# Editing an antibody Fv against Rpo4

The target was DNA-directed RNA polymerase subunit Rpo4 from Candidatus Altarchaeales.

Target sequence: MKITEKNLTTLSHVREILLEREKLAIDGEPMTDDQKKLLNYANKFSKLSVRDTKELQKKLKEVNGYLSDAQIVKITDMLPKNIDEVRAIFSKDEKFNYNTDELKQILDCVALYM

Starting Fv, numbered sequentially along each chain: VH: QVQLQESGPGLVKPSETLSLTCTVSGFSIDGYAWHWVRQAPGKGLEWLGVIFSQGTAYYNTPFTSRLTISVDTSKNQFSLKLSSVTAADTAVYYCARTEGGAIKHWGQGTLVTVSS VL: EIVLTQSPDFQSVTPKEKVTITCRASQSVSTFLHWYQQKPDQSPKLLIKHASTLMSGIPSRFSGSGSGTDFTLTINSLEAEDAATYYCQQSPSYPFTFGQGTKLEIK

Co-folded model of the target and the binder:
């Protein structure tokens, strides 16, 4: 199974691809560590309440004031677990320009709400 | 169901290193925040630090020179090492996990006594 | 570092009375203030997160309010099993800090 360059834009799409990939792993091609992590992550997105999502969004804005509202919504929709997942989610967003330490702060904030 | 269990020596000599491990069961350690909190006998709760599965750690200010928190995702464990202990480090040590922005899941705690 | 100061340190209370515990932060923590109950020889138990959100399984006689620097935990109609020590805690500003605790006893 291949992930095309533009199909990492929605959580439901990512989940669908990874679930098919998991089924195929029985017959040959194992999922990568990153793919396994992203599937586990996608399966958990529905576990944040509306209140927890609002509090996470508030905290993300306090941690990094340069995050746009659209970027915050996408982070809270996708709930990335690692640098590779964040970079994949925002691979086509030229305004998502944060260094590794800034990305770690964002991810640590997400992890507190998971 | 998240289950956290502290393990390690209950008695440590002054000037030595206190070493504890928290074993997480029924739940993957990856993608969450893992805490150590302690409580000296008859005293309040004291946050020691947090580690994330990516290896980022934050420590309470008095402990920055003596405390190391580490994670081993392959063993589903995280650990605490506190060097140069004194009697003031005698406490119940809790491991814990954040959920929804607050520390929700706690181990049962383990008493560590620092005595000669 | 954000210092949390609870009041009172200790209170002896008759059952069915209303109890109010306060927590004051040395600087604003917005709504990021949480309340814990700890009974003797037990781990802390999260009661309320983010100032006012009651955790599942916690009796409705517990409530929380406040934002910024001043926060209140209220127990309406105290019950015998509410005898415990109560802590406020702020996160996610590092280092995470706890208040010194408020011990409630039942008369």

All structures and binding effects here came from computation, not measurement.

## Mutant 1

The edits were heavy Gly101 to Asp and light Phe32 to Leu. The glycine had shared a backbone hydrogen bond with target Leu112, and the phenylalanine had lain against target Lys58 and Lys59. The predicted consequence was a loss in binding. Asp101 traded the backbone bond for a bond to target Tyr113, but sat near target Asp52 and Glu55, which probably repelled it. Leu32 left the lysines for Glu55.

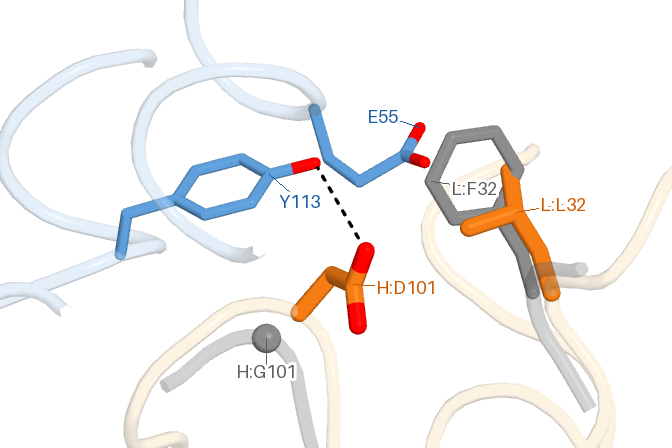
Light Phe32 to Leu and heavy Gly101 to Asp, old binder overlaid on the new pose, with old side chains gray, new ones orange, and target Glu55 and Tyr113 blue. Each close-up shows one of several predicted models, with close polar atoms joined by dashes; some don't hold up in repeat predictions, and the text doesn't count them.

## Mutant 2

Light Phe32 to Asp and light Phe96 to Gln replaced rings resting on target Lys58 and Lys59 and on target Leu112, respectively. The mutant showed little change in computed affinity and was not kept. Gln96 made no lasting contact. Asp32 formed a salt bridge with Lys59, perhaps offsetting the lost packing and its closeness to target Glu55.

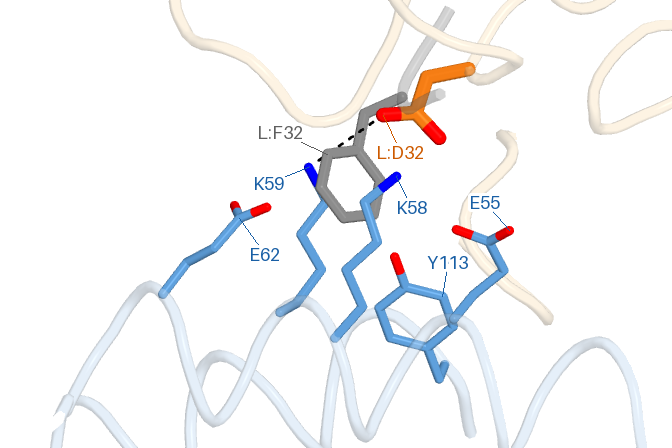
Light Phe32 to Asp beside target Glu55, Lys58 and Lys59.

## Mutant 3

Heavy His35 to Leu and heavy Arg97 to Leu altered residues that had only grazed target Leu112 and Met114, respectively. Introducing them sharply decreased predicted affinity. Neither leucine held a contact, and hydrogen bonds to target Asp108 and Lys58 disappeared elsewhere. The old residues may have supported the loops, since their direct contacts hardly explained the drop.

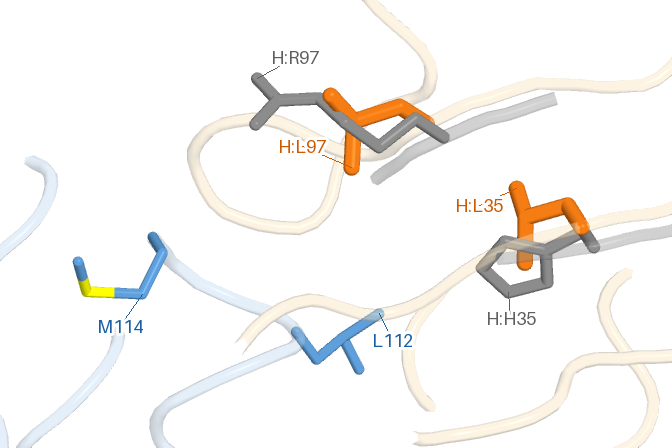
Heavy His35 to Leu and Arg97 to Leu, with target Leu112 and Met114.

## Mutant 4

Heavy Asp30 to Ser accompanied heavy Phe52 to Met. The aspartate had lacked a stable partner, while the ring had covered target Asp108, Ala111 and Leu112. The modelled result was weaker binding. Ser30 brushed target Lys81, and Met52 no longer reached Ala111. A flexible chain probably filled this helical surface less well than a flat ring.

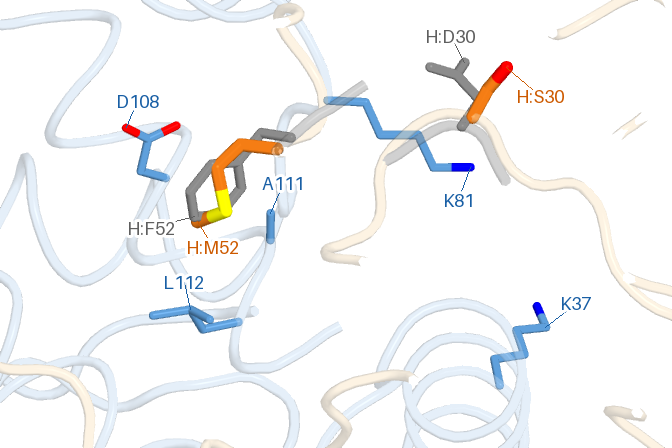
Heavy Phe52 to Met and Asp30 to Ser, with target Lys81, Asp108, Ala111 and Leu112.

## Mutant 5

Heavy Phe52 to Lys replaced the same ring, and light Ser30 to Phe changed a residue at the fringe of target Lys58 and Glu62. This variant showed a large loss in predicted affinity. No reliable bound arrangement emerged. A charge beside hydrophobic target Leu112 was a plausible cause, though either edit could have been responsible.

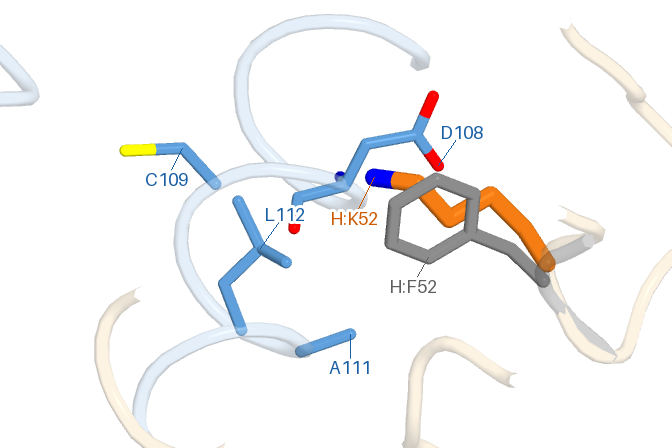
Heavy Phe52 to Lys, overlaid on the earlier pose, near target Asp108, Ala111 and Leu112.

## Mutant 6

The edits were light Ser30 to Arg and light Ser93 to Thr. The first serine had skimmed target Lys58 and Glu62, the second target Lys59. Together the edits greatly decreased expected affinity. The Fv could not be placed with confidence, so repulsion between Arg30 and the target lysines remained a guess.

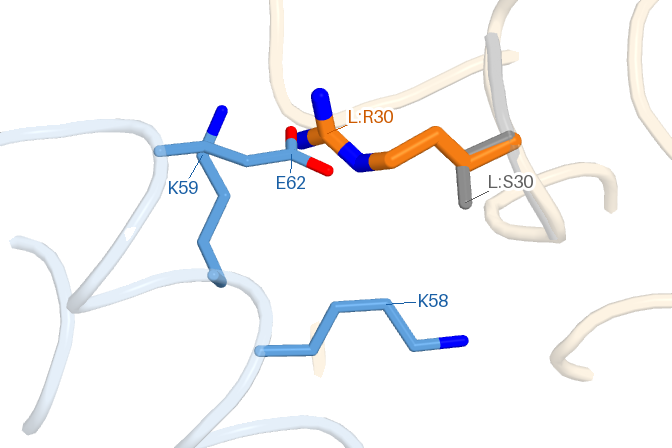
Light Ser30 to Arg, overlaid on the earlier pose, near target Lys58, Lys59 and Glu62.

## Mutant 7

Heavy Gly100 to Ala came with light Ser30 to Asp. The glycine had bonded backbone to backbone with target Tyr113, and the serine had bordered target Lys58 and Glu62. The computed effect on binding was a loss. Ala100 kept its bond and touched target Asp52. Asp30 paired with Lys58 but approached the like-charged Glu62, while light Thr31 and Phe32 lost Lys58. The salt bridge may have cost more than it supplied.

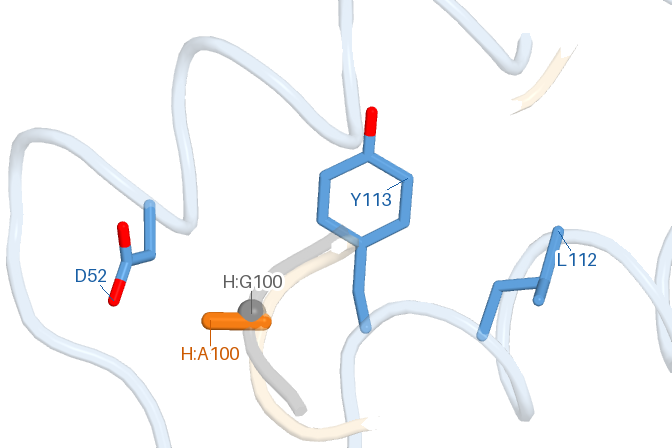
Heavy Gly100 to Ala, with target Asp52, Leu112 and Tyr113.

## Mutant 8

Heavy Gln54 to Thr changed a residue lying against target Asn82, and light Ser52 to Asp changed one just reaching target Arg51. The mutant gained predicted affinity and became the incumbent. Thr54 nestled against target Lys104, Leu107 and Asp108, hydrogen-bonding to the last, and the new aspartate formed a salt bridge with Arg51. Together these apparently outweighed losses elsewhere, including heavy Tyr58's bond to Asp108.

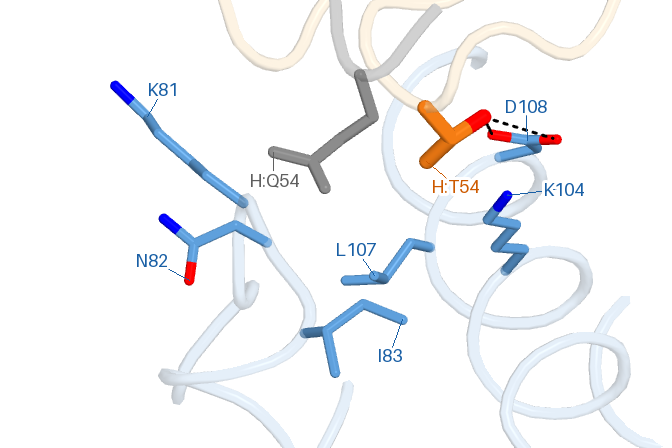
Heavy Gln54 to Thr among target Asn82, Lys104, Leu107 and Asp108.

## Mutant 9

The edits were heavy Gly31 to Ile and light His50 to Tyr. The glycine had grazed target Lys81, Ala111 and Met114, and the histidine's backbone had bonded to target Arg51. They left modelled affinity about unchanged, and the incumbent stayed. Ile31 leaned on Lys81 and Met114. Tyr50 kept the backbone bond, lay against target Arg51, Asp52 and Glu55, and hydrogen-bonded to that aspartate. Why the added contacts brought no gain was unclear.

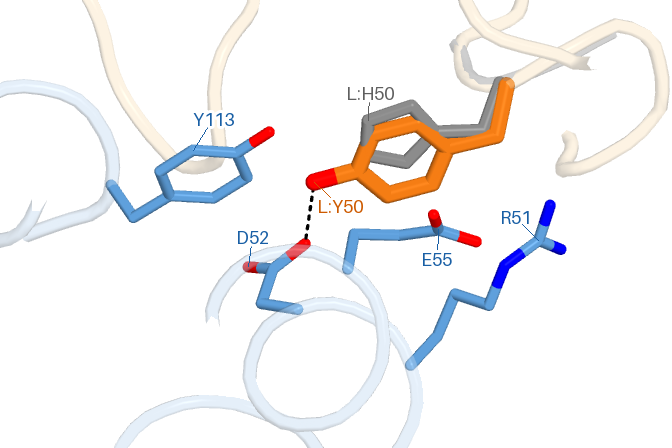
Light His50 to Tyr, old binder overlaid on the new pose, with target Arg51, Asp52 and Glu55.

## Mutant 10

Heavy Ala33 to Phe and heavy Thr98 to Val altered two residues pressed against target Leu112. The predicted consequence was a severe loss of binding. No dependable complex emerged, possibly because the ring overfilled a space suited to a methyl group.

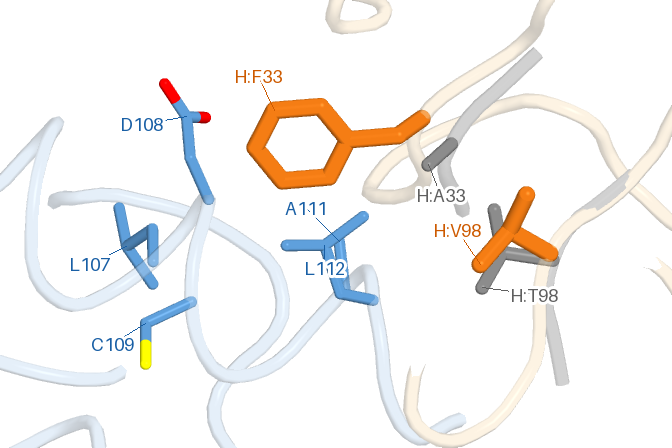
Heavy Ala33 to Phe and Thr98 to Val, overlaid on the earlier pose, near target Ala111 and Leu112.

## Mutant 11

Heavy Ala102 to Gly changed a residue without a stable contact, and light Thr53 to Val removed a hydroxyl bonded to target Arg51. This variant gained computed affinity and became the incumbent. Val53 rested against Arg51, while Gly102 still had no partner. Light Thr31 and Phe32 regained target Lys58, and light His50 bonded to target Tyr113, suggesting that the loops had settled more favorably.

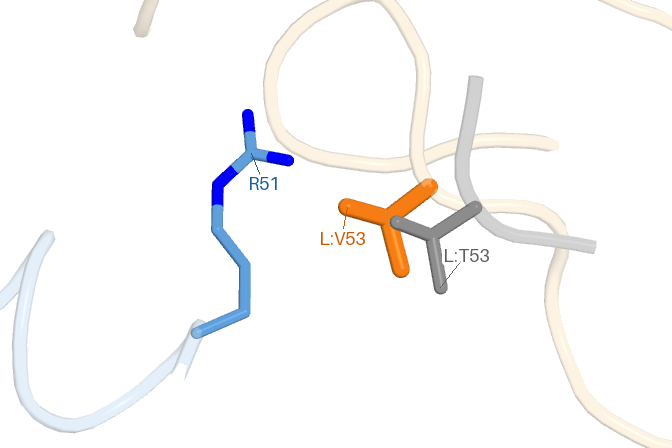
Light Thr53 to Val beside target Arg51.

## Mutant 12

Light Phe32 to Arg replaced the ring on target Lys58 and Lys59, and light Tyr94 to Ile replaced one brushing target Leu112. Introducing them decreased predicted affinity. Ile94 held no contact. Arg32 formed salt bridges with target Glu55 and Glu62, which seemingly did not repay the lost lysine packing and light His50's separation from target Tyr113.

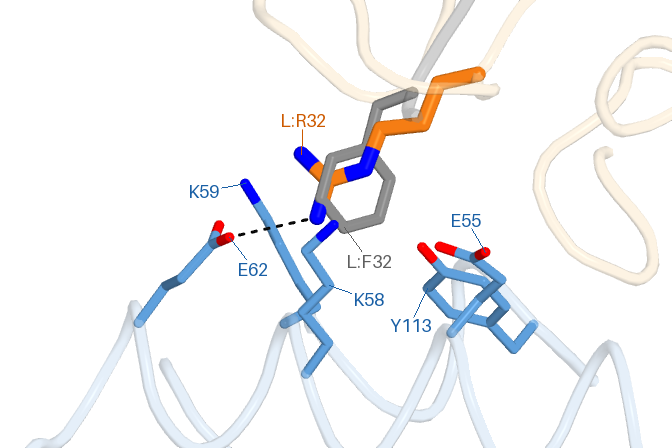
Light Phe32 to Arg among target Glu55, Lys58, Lys59 and Glu62.

## Mutant 13

The edits were heavy Phe52 to Arg and light Phe96 to Leu. Both rings had touched target Leu112, the heavy one also covering target Asp108 and Ala111. The modelled result was a large loss in binding, with no trustworthy placement. As in mutant 5, a positive charge probably suited this partly hydrophobic patch poorly, though neither edit was tested alone.

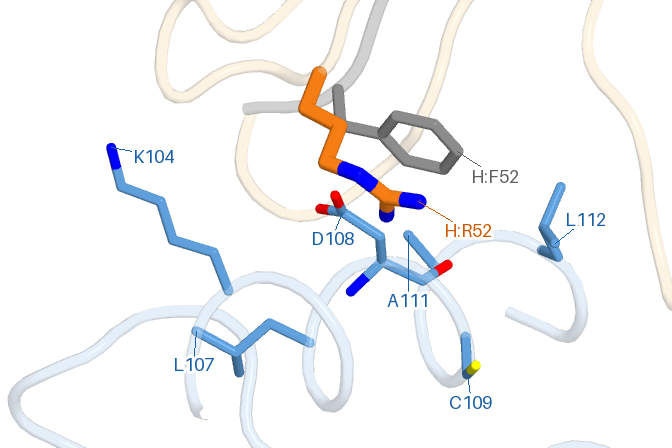
Heavy Phe52 to Arg, overlaid on the earlier pose, near target Asp108, Ala111 and Leu112.

## Mutant 14

Heavy Ala33 to Phe was paired with heavy Thr98 to Trp. In the incumbent, the alanine lightly touched target Ala111 and Leu112, and the threonine sat against Leu112. The mutant showed a steep loss in expected affinity. Its binding geometry was uncertain, as in mutant 10, again suggesting little room for bulk around Leu112.

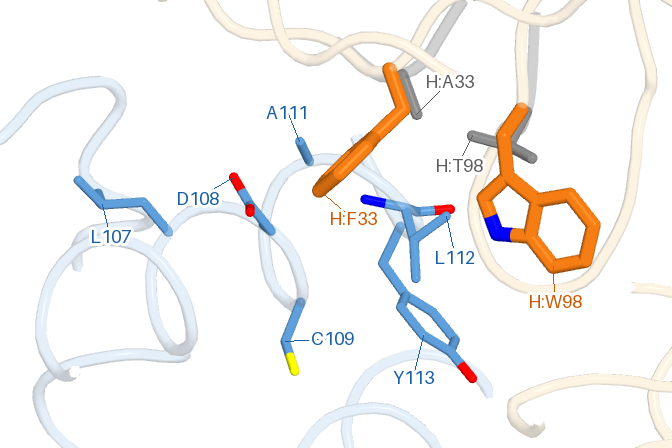
Heavy Thr98 to Trp and Ala33 to Phe, overlaid on the earlier pose, near target Ala111, Leu112 and Tyr113.

## Mutant 15

Heavy Gly100 to Ala joined light His50 to Tyr. Both old residues had hydrogen-bonded to target Tyr113, and the histidine had also contacted target Arg51 and Glu55. The pair lowered computed affinity. Ala100 kept its backbone bond, but Tyr50 left Tyr113 for target Asp52. Contacts to target Lys58 vanished as in mutant 7, hinting that the shared alanine shifted the fit.

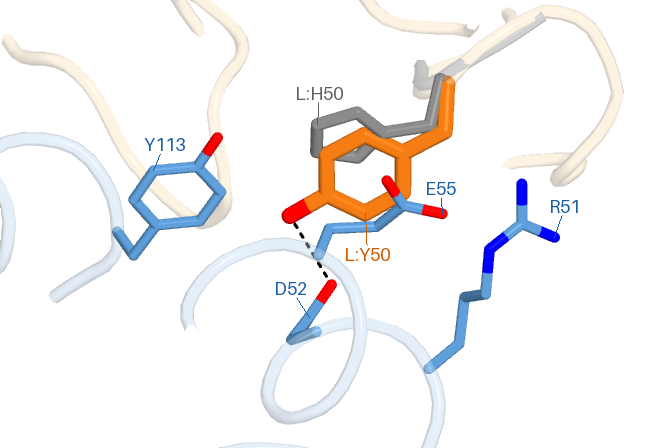
Light His50 to Tyr, with target Arg51, Asp52, Glu55 and Tyr113.

## Mutant 16

The edits were heavy Gly31 to Tyr and light Pro92 to Lys. The glycine had skimmed target Ala111 and Met114, and the proline's backbone had bonded to target Lys59. The predicted consequence was a gain in binding, making this the incumbent. Tyr31 spread across target Lys81, Ala111 and Met114. Lys92 kept the backbone bond and added a salt bridge with target Glu62. The pair probably helped by extending the interface without displacing existing contacts.

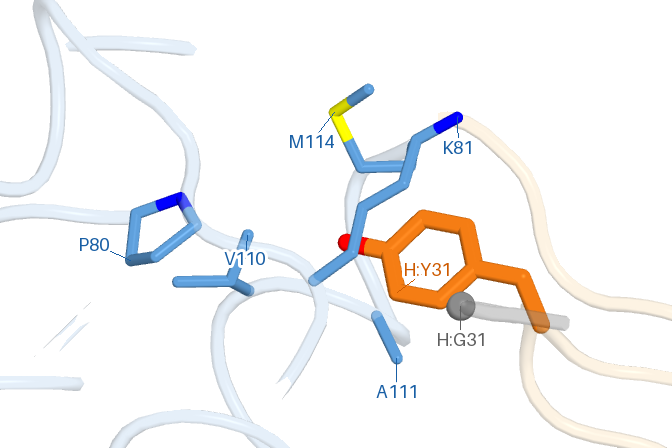
Heavy Gly31 to Tyr beside target Lys81, Ala111 and Met114.

## Mutant 17

Heavy Gly101 to Tyr changed the backbone partner of target Leu112, and light Phe32 to Asn removed the ring on target Lys58, Lys59 and Glu62. This variant lost modelled affinity. Tyr101 touched target Lys59, Leu112 and Tyr113 but lacked the backbone bond, and Asn32 found no stable partner. As in mutant 1, a side chain at heavy position 101 seemed to prevent the close backbone approach.

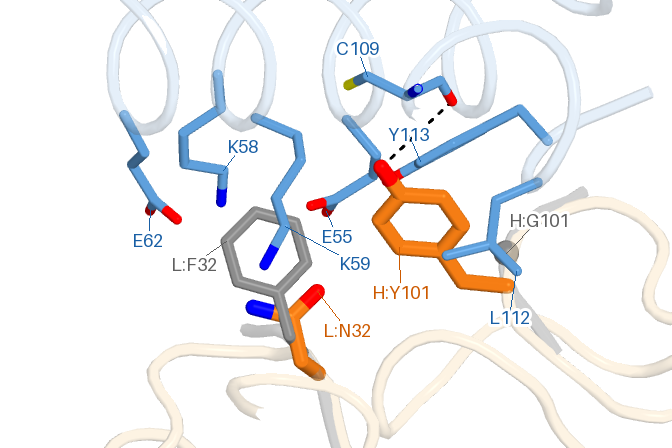
Heavy Gly101 to Tyr and light Phe32 to Asn, with target Lys58, Lys59, Leu112 and Tyr113.

## The final design and what the target favored

Mutant 16 was the best design, predicted to bind far better than the start. It carried heavy Gly31 to Tyr, Gln54 to Thr and Ala102 to Gly, with light Ser52 to Asp, Thr53 to Val and Pro92 to Lys.

Final sequence: VH: QVQLQESGPGLVKPSETLSLTCTVSGFSIDYYAWHWVRQAPGKGLEWLGVIFSTGTAYYNTPFTSRLTISVDTSKNQFSLKLSSVTAADTAVYYCARTEGGGIKHWGQGTLVTVSS VL: EIVLTQSPDFQSVTPKEKVTITCRASQSVSTFLHWYQQKPDQSPKLLIKHADVLMSGIPSRFSGSGSGTDFTLTINSLEAEDAATYYCQQSKSYPFTFGQGTKLEIK

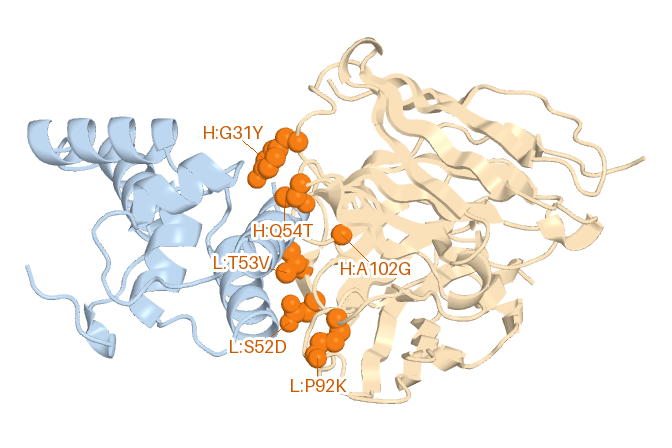
The final complex, with the target pale blue, the binder pale orange and side chains that differ from the start as orange spheres.

The predictions favored a close fit around the end of the target's last helix. Aromatic heavy Phe52 and compact heavy Thr98 met target Leu112, while heavy Gly100 and Gly101 bonded to the target backbone. On either side, a ring at heavy 31 covered target Met114, and a short hydroxyl-bearing residue at heavy 54 bonded to target Asp108.

Along the charged helix, they favored complementary charges that preserved packing: light Asp52 and Val53 at target Arg51, light Lys92 at target Glu62, and light Phe32 across the target lysines, with light His50 reaching target Tyr113.

Because edits came in pairs, individual preferences remained inferences. The predictions argued against positive charge at heavy 52, bulk at heavy 33 or light 30, side chains at heavy 100 and 101, and replacing heavy His35 and Arg97 together.